# Mutating a minibinder against a deoxynucleoside kinase domain-containing protein

The target is a deoxynucleoside kinase domain-containing protein from Eubacteriales.

Target sequence: MRKQVFIINGQGGVGKDTICNCAAQYFRVRNVSSITPIVEIARFAGWDGQKTLAARRLLSQLKQAFTEFNDLSFTYCLKAYQDFLGSDDEILFLHVREPEEIERLKTAIGPDCRTLLVRRSGLSARHYGNRSDDEVESYPYDLYFDNHPPLDTLPERVRNFFEKL

Starting binder: QRIDYASLSKDQFIDALEDILFNFSKKYGVLPPVEAVVALARALRPDFEDYDDILRIVKRRYLRRVRRKFGF

Co-folded model of the target and the binder:
């Protein structure tokens, strides 16, 4: 199978990670999140992972500072793409939430990269009170995957989805 | 590990903040911008009123440590 690169997104509760885990049953998958370095500096400070209002504010301030200064989330994802090209992995999922960052990264990687939105039929739109969550659906993704019932067919649907691309 | 930042003296807080920045730069190969250091300091010790002195000391010590280790 050819190497495939996806910038993947989805609102909270759609099962984006579940889809990636299903794909990992059939393919060698690498998952990379654009916010990992920002989360990590908070964890070095002792953050326990609870997304309190104060924690969300800190993470937002950190992301803004690093983006304006040296574009860390973007360069981290580009490095992950280069590392993926040299690896045995078959699928790279780059987890990116903000439309502007998705478009920049897609443009930088070029035609090897497609954007993928995971949705869940019947799930009401959720507003999490931050810009990233509210803007998830505003981007024109190349591909859409609907995480609909029944769950026992999901692994096969995920396999077929990625095999046919 | 949980650190009780509220119990730290100013000097102990400077040490703790320097370690956070150094460990980050060690892993990711970049220097945190001043605005990120401010955001961390304010979040960890919101009771402080003057961060400029703390940031100046942390920046000097952390940059010296990073340059020695990584040759920036």
């Amino acid at each position: 199978m050819r190497k495939q690169v996806f910038i993947i997104n989805g609102q909270g509760g759609v099962g984006k990670d579940t889809i990636c885990n299903c794909a990992a049953q059939y393919f060698r998958v690498r998952n990379v999140s654009s916010i990992t370095p920002i989360v990590e500096i908070a964890r070095f400070a002792g953050w326990d992972g609870q997304k309190t209002l104060a924690a969300r504010r800190l993470l937002s301030q950190l992301k803004q500072a690093f983006t304006e200064f040296n574009d860390l989330s973007f360069t981290y994802c580009l490095k992950a793409y280069q590392d993926f090209l040299g690896s045995d992995d078959e699928i790279l999922f780059l987890h990116v939430r903000e439309p502007e960052e998705i478009e920049r990264l897609k443009t930088a990687i070029g035609p090897d990269c497609r954007t993928l939105l995971v949705r869940r039929s019947g799930l009401s739109a959720r507003h999490y009170g931050n810009r990233s969550d509210d803007e998830v659906e505003s981007y024109p993704y190349d591909l859409y995957f609907d995480n609909h019932p029944p769950l026992d067919t999901l692994p096969e649907r995920v396999r077929n989805f990625f095999e046919k691309l | 590990q949980r650190i009780d930042y509220a119990s730290l003296s100013k000097d102990q807080f400077i040490d703790a903040l320097e370690d956070i920045l150094f460990n980050f730069s060690k892993k990711y190969g970049v220097l945190p911008p001043v605005e990120a250091v401010v955001a961390l300091a304010r979040a960890l010790r919101p009771d402080f009123e003057d961060y400029d002195d703390i940031l100046r000391i942390v920046k000097r010590r952390y940059l010296r440590r990073v340059r020695r280790k990584f040759g920036f």

All structures and outcomes here are predicted by a model, and none has been checked by experiment.

## Round 1: F24A, E35K, A36G

The calculation strongly disfavors F24A, E35K and A36G together. Binder Phe24 in helix 1 originally nestles among target Pro37, Ile41, Phe44, Phe66 and Leu72, while Ala36 in helix 2 meets target Phe66. The variant cannot be placed reliably. Losing the ring plausibly empties a hydrophobic patch, though the other mutations may contribute.

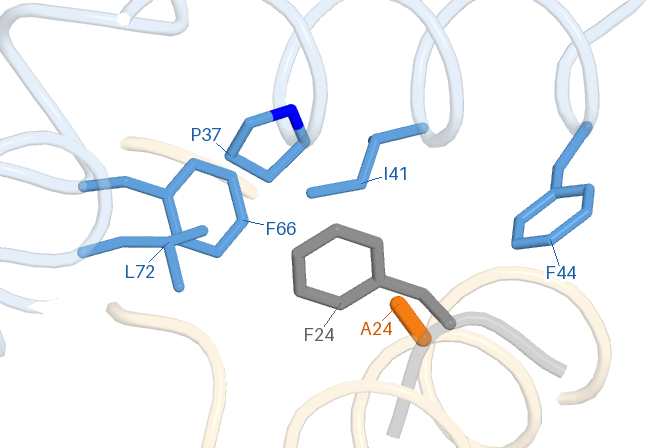
F24A beside target Pro37, Ile41, Phe44, Phe66 and Leu72, with the old side chain gray, the new one orange and target residues blue. In every panel, a dashed line is a polar contact in that particular model; a bond that most other predictions lack is treated as absent in the text.

## Round 2: K27E, E35D

K27E with E35D is heavily disfavored. Binder Lys27 in helix 1 forms a salt bridge with target Glu40, whereas binder Glu35 only grazes the target. No dependable binding mode emerges, possibly because glutamate turns that attraction into repulsion.

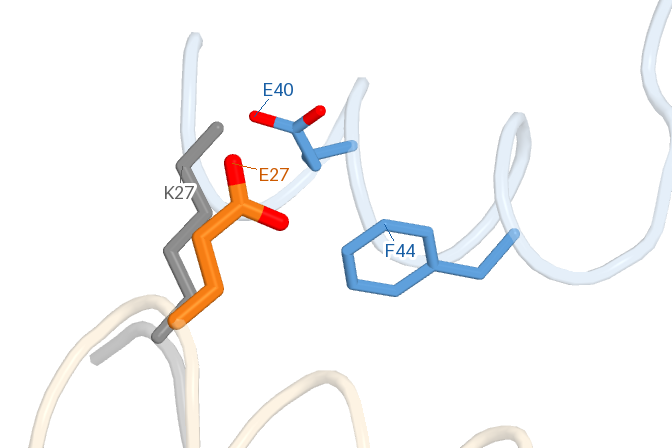
K27E near target Glu40 and Phe44, overlaid on the earlier pose.

## Round 3: L21G, Y28D

The pair L21G and Y28D is disfavored by a wide margin, and its placement is uncertain. Binder Tyr28 lies against target Pro37, Glu40 and Tyr76 and hydrogen-bonds to Glu40. Aspartate could repel that glutamate, while glycine at the peripheral position 21 could loosen helix 1.

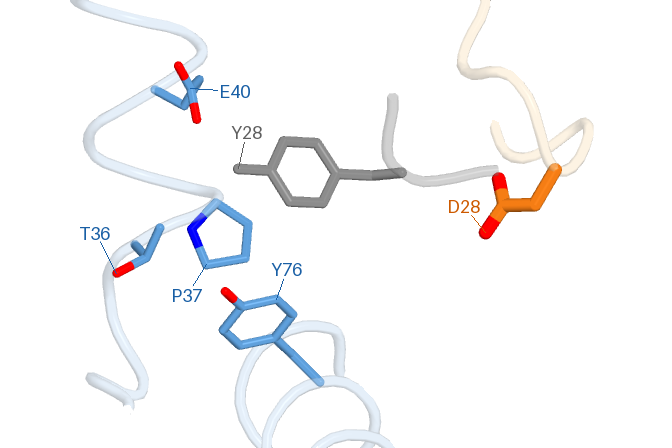
Y28D on the earlier pose, with target Thr36, Pro37, Glu40 and Tyr76.

## Round 4: Y5L, A36Y, A43T

Combining Y5L, A36Y and A43T is strongly disfavored. Binder Tyr5, in a loop, hydrogen-bonds to the backbone of target Ala45, which a leucine side chain cannot do. Binder Ala36 and Ala43 face target Phe66 and Leu58, respectively. Larger residues might crowd them, but no trustworthy complex is available to show it.

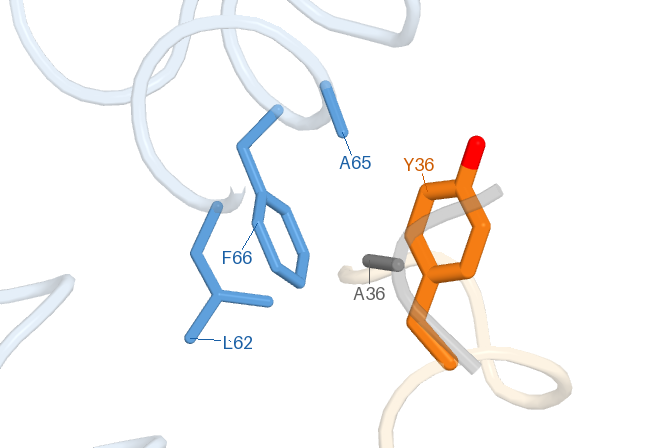
A36Y beside target Leu62, Ala65 and Phe66.

## Round 5: F24Y, A39V

F24Y plus A39V is sharply disfavored, leaving the binder's position unresolved. Binder Ala39 only skims target Leu58, Gln61 and Leu62. Tyrosine at 24 would bring a hydroxyl into nonpolar surroundings, a possible cost that this pairing cannot isolate.

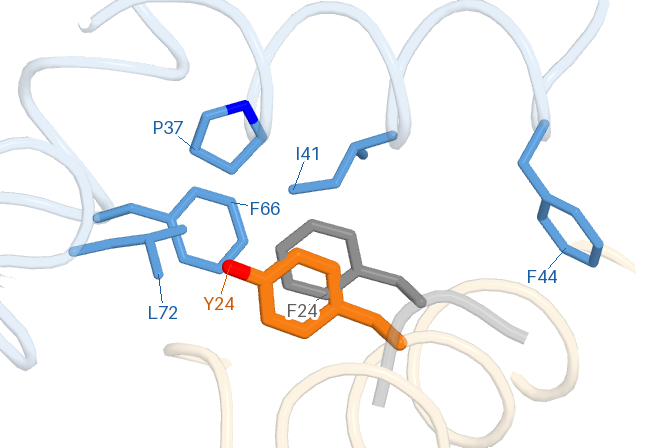
F24Y among target Pro37, Ile41, Phe44, Phe66 and Leu72.

## Round 6: Y28N

On its own, Y28N is strongly disfavored by the calculation, and no convincing complex forms. Asparagine is neutral and can hydrogen-bond, so the likely deficit is tyrosine's reach and broad ring against target Pro37, Glu40 and Tyr76.

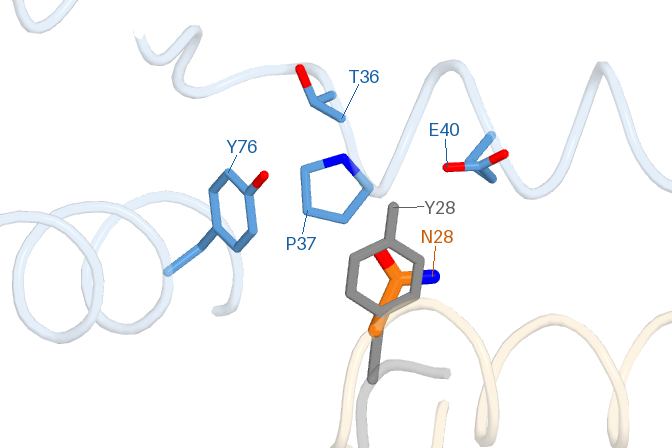
Y28N superimposed on the earlier pose, near target Pro37, Glu40 and Tyr76.

## Round 7: P32A, R68E

The calculation strongly favors P32A with R68E, and both enter the best design so far. In the binder's loop, Ala32 keeps proline's contact with target Phe66 but gives up Ile41. Binder Leu31 now rests on target Phe69 and makes a backbone hydrogen bond to Asn70, and binder Ile20 reaches target Ile41. Meanwhile, binder Val30, Ala36 and Leu40 release target Leu72, Phe66 and Ile41, respectively.

Removing the rigid proline may let the loop settle differently. Glu68 in binder helix 3 makes no lasting target contact, but its contribution cannot be excluded.

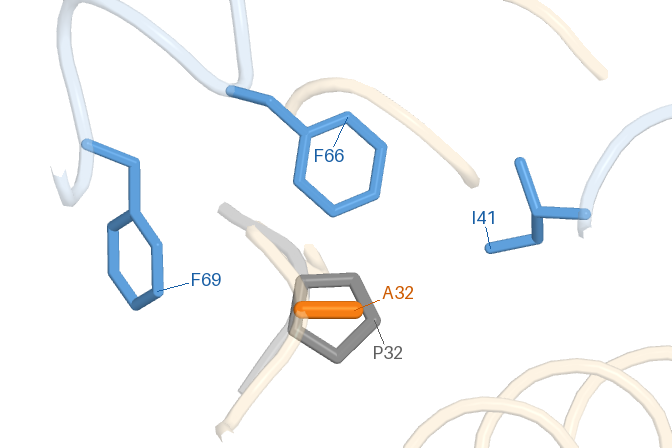
P32A beside target Ile41, Phe66 and Phe69.

## Round 8: F24W, Y28W, L40Y

F24W, Y28W and L40Y are heavily disfavored as a set. Each enlarges an interface residue, including binder Leu40, which now touches target Leu58, Gln61 and Leu62. Overcrowding could explain why no reliable arrangement is found.

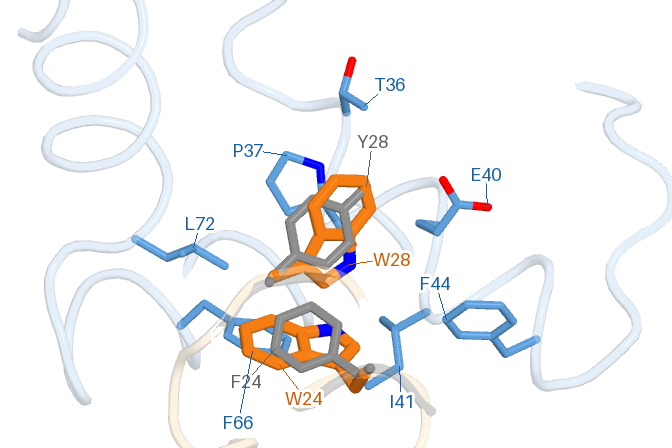
F24W and Y28W on the earlier pose, near target Pro37, Glu40, Phe44 and Phe66.

## Round 9: I20V

I20V is disfavored by the calculation. In helix 1, the shorter valine retains target Ile41 and Phe44 but loses Ala45. Binder Phe24 also leaves target Phe44, and binder Tyr5 shifts its hydrogen bond along the target backbone from Ala45 to Phe44. Isoleucine's extra carbon seems to support the neighboring packing.

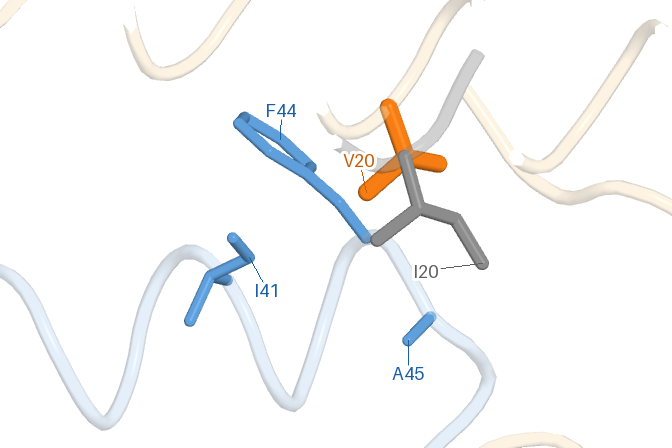
I20V against target Ile41, Phe44 and Ala45.

## Round 10: K27A

The single mutation K27A is strongly disfavored, with no credible docking. Alanine removes both the packing and the salt bridge with target Glu40. Since it adds no repelling charge, lysine's own interactions appear to matter.

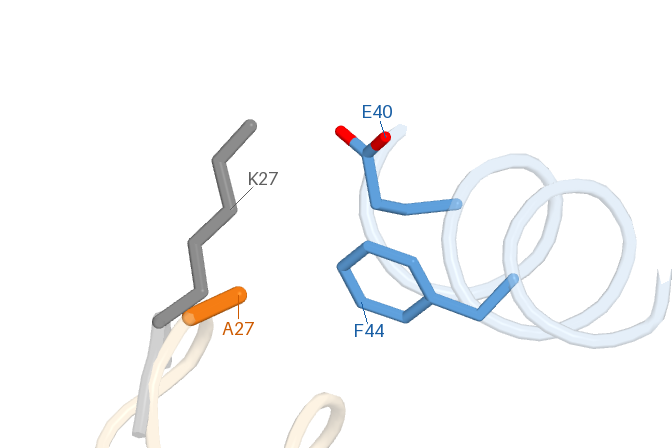
K27A overlaid on the earlier pose, beside target Glu40 and Phe44.

## Round 11: Q1Y, Y28H, A32R

Together, Q1Y, Y28H and A32R are disfavored by a large margin. Binder Gln1 only brushes target Gly46, so likelier causes are the smaller ring at 28 or a long, charged arginine beside target Phe66. The modelled complex is too uncertain to distinguish them.

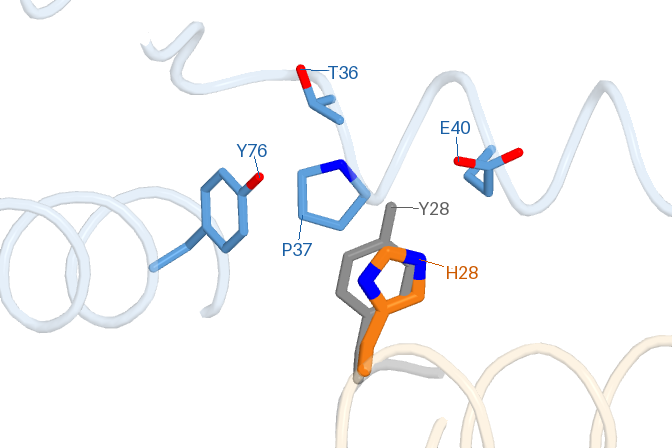
Y28H on the earlier pose, near target Pro37, Glu40 and Tyr76.

## Round 12: A39V

A39V is favored by the calculation and carried forward. Where Ala39 in helix 2 has no persistent contact, valine reaches target Gln61 and Leu62. This apparently outweighs binder Leu40 leaving target Leu58 and Gln61, and binder Tyr28 losing its hydrogen bond to target Glu40. Suspicion for round 5 shifts toward F24Y, although the surrounding sequence differs.

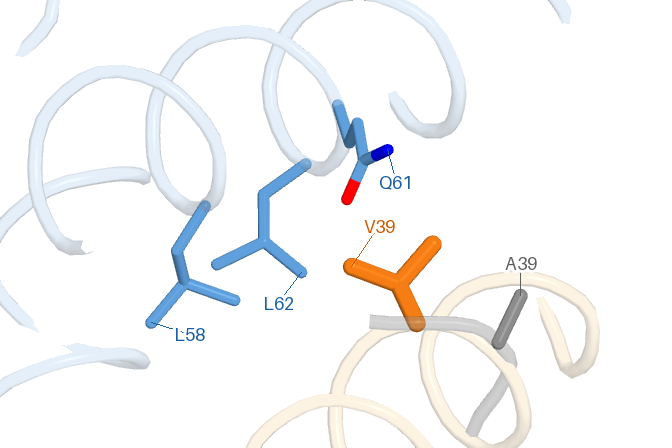
A39V near target Leu58, Gln61 and Leu62, with the old binder overlaid on the new pose.

## Round 13: Y5D, A32M

The calculation sharply disfavors Y5D with A32M and cannot settle on a complex. Aspartate removes the binder ring that covers target Ala45, and methionine may be too bulky beside target Phe66. Either could be responsible.

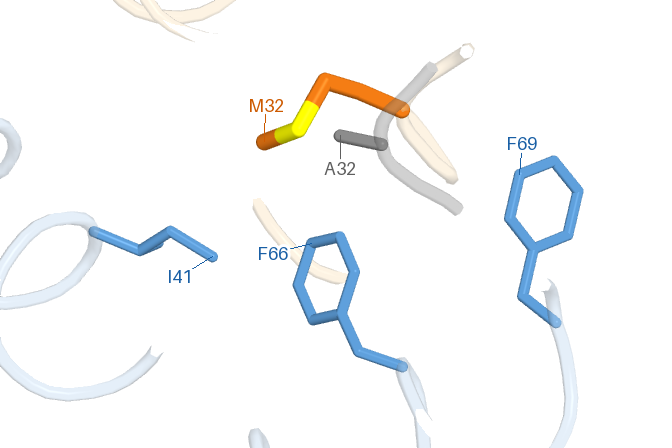
A32M beside target Ile41, Phe66 and Phe69.

## Round 14: F70L

F70L is neither favored nor disfavored to any clear degree, and is not kept. Neither side chain at this helix 3 position consistently meets the target, which fits the neutral result.

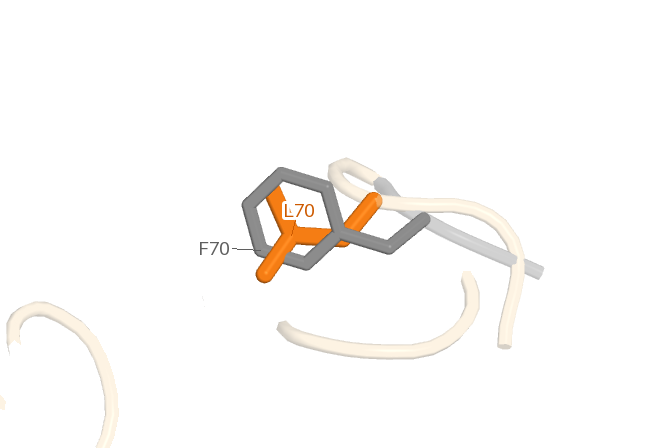
F70L, with no target residue close enough to draw.

## Round 15: V30Q, P33I, L44H

The combination of V30Q, P33I and L44H is strongly disfavored, with no well-defined placement. Binder Val30 and Leu44 are now marginal contacts, but Pro33 in the loop sits against target Ala65, Phe66 and Phe69. Losing its compact ring is one plausible cause.

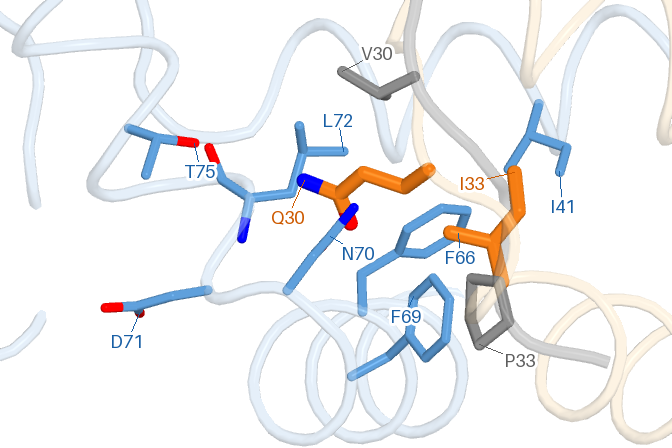
P33I and V30Q on the earlier pose, near target Phe66, Phe69, Asn70 and Leu72.

## Round 16: Y28H

Taken alone, Y28H is heavily disfavored. Histidine keeps target Glu40 and Tyr76 but misses Pro37. Binder Phe24 loses target Phe66, and binder Leu31 loses target Phe69 and Asn70. New contacts, such as binder Pro33 with target Leu72, apparently fail to compensate. Tyrosine may help seat the whole interface.

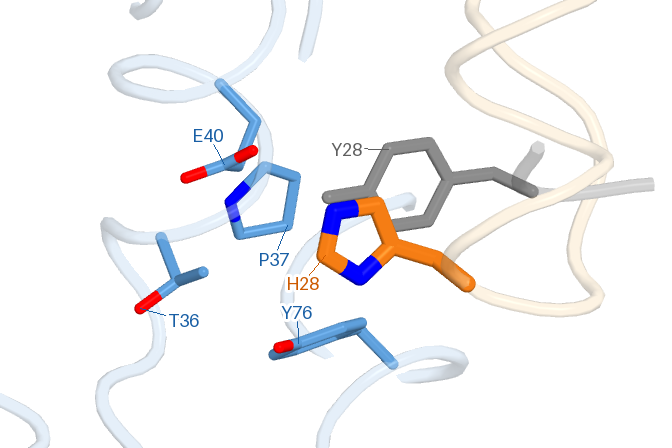
Y28H beside target Thr36, Pro37, Glu40 and Tyr76.

## Round 17: N23R, E35Q, R42G

N23R, E35Q and R42G are favored together and join the best design so far. Arg23 in binder helix 1 lies against target Phe44, as asparagine does. In helix 2, Gln35 turns a glancing touch on target Ala65 into packing, while position 42 has no stable contact before or after. Binder Tyr28 regains its hydrogen bond to target Glu40. Arginine can pair well with aromatic rings, but no single mutation can be credited.

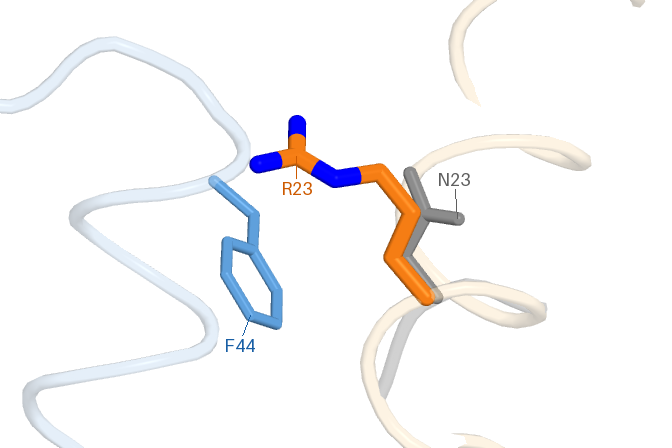
N23R beside target Phe44.

## Round 18: I20M, K27E, L44H

The calculation strongly disfavors I20M, K27E and L44H together, and the binding geometry is unclear. Glutamate again forfeits the salt bridge to target Glu40. Methionine may also fit target Ile41, Phe44 and Ala45 less well than isoleucine, while histidine's share is unknown.

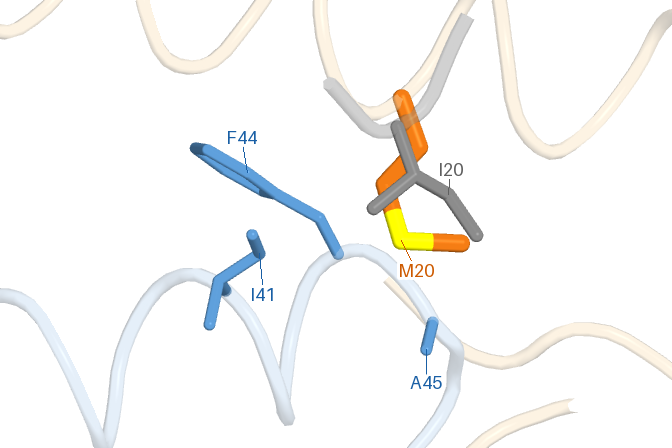
I20M on the earlier pose, near target Ile41, Phe44 and Ala45.

## The resulting design

The overall best comes from round 17 and carries N23R, P32A, E35Q, A39V, R42G and R68E. It is strongly favored over the start, and its interface is predicted with confidence.

Final binder: QRIDYASLSKDQFIDALEDILFRFSKKYGVLAPVQAVVVLAGALRPDFEDYDDILRIVKRRYLRRVREKFGF

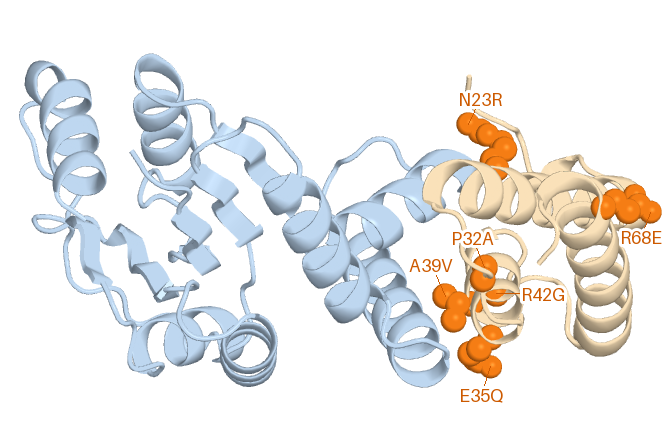
The whole final complex, with the target pale blue, the binder pale orange and side chains that differ from the start as orange spheres.

## What this target wants from a binder

The predictions favor a hydrophobic core flanked by a salt bridge. On binder helix 1, Phe24 covers target Pro37, Ile41, Phe44, Phe66 and Leu72, with Ile20 alongside. Lys27 supplies a positive charge for target Glu40, and Tyr28 spans target Pro37, Glu40 and Tyr76. Single mutations support Ile20, Lys27 and Tyr28, whereas the case for Phe24 rests on its contacts and on combined mutations.

In the binder's loop, the favored arrangement has a small Ala32 and a compact Pro33 against target Phe66, with Leu31 reaching target Phe69 and Asn70. On helix 2, valine is preferred to alanine at 39, opposite target Gln61 and Leu62. Binder Tyr5 adds packing and a hydrogen bond at target Ala45.

The predictions argue against shortening binder Ile20, removing Lys27, or replacing Tyr28 with a smaller polar residue. More tentatively, because the mutations come in groups, they discourage changing Phe24, Tyr5 or Pro33, and placing bulky side chains at binder positions 32 and 36.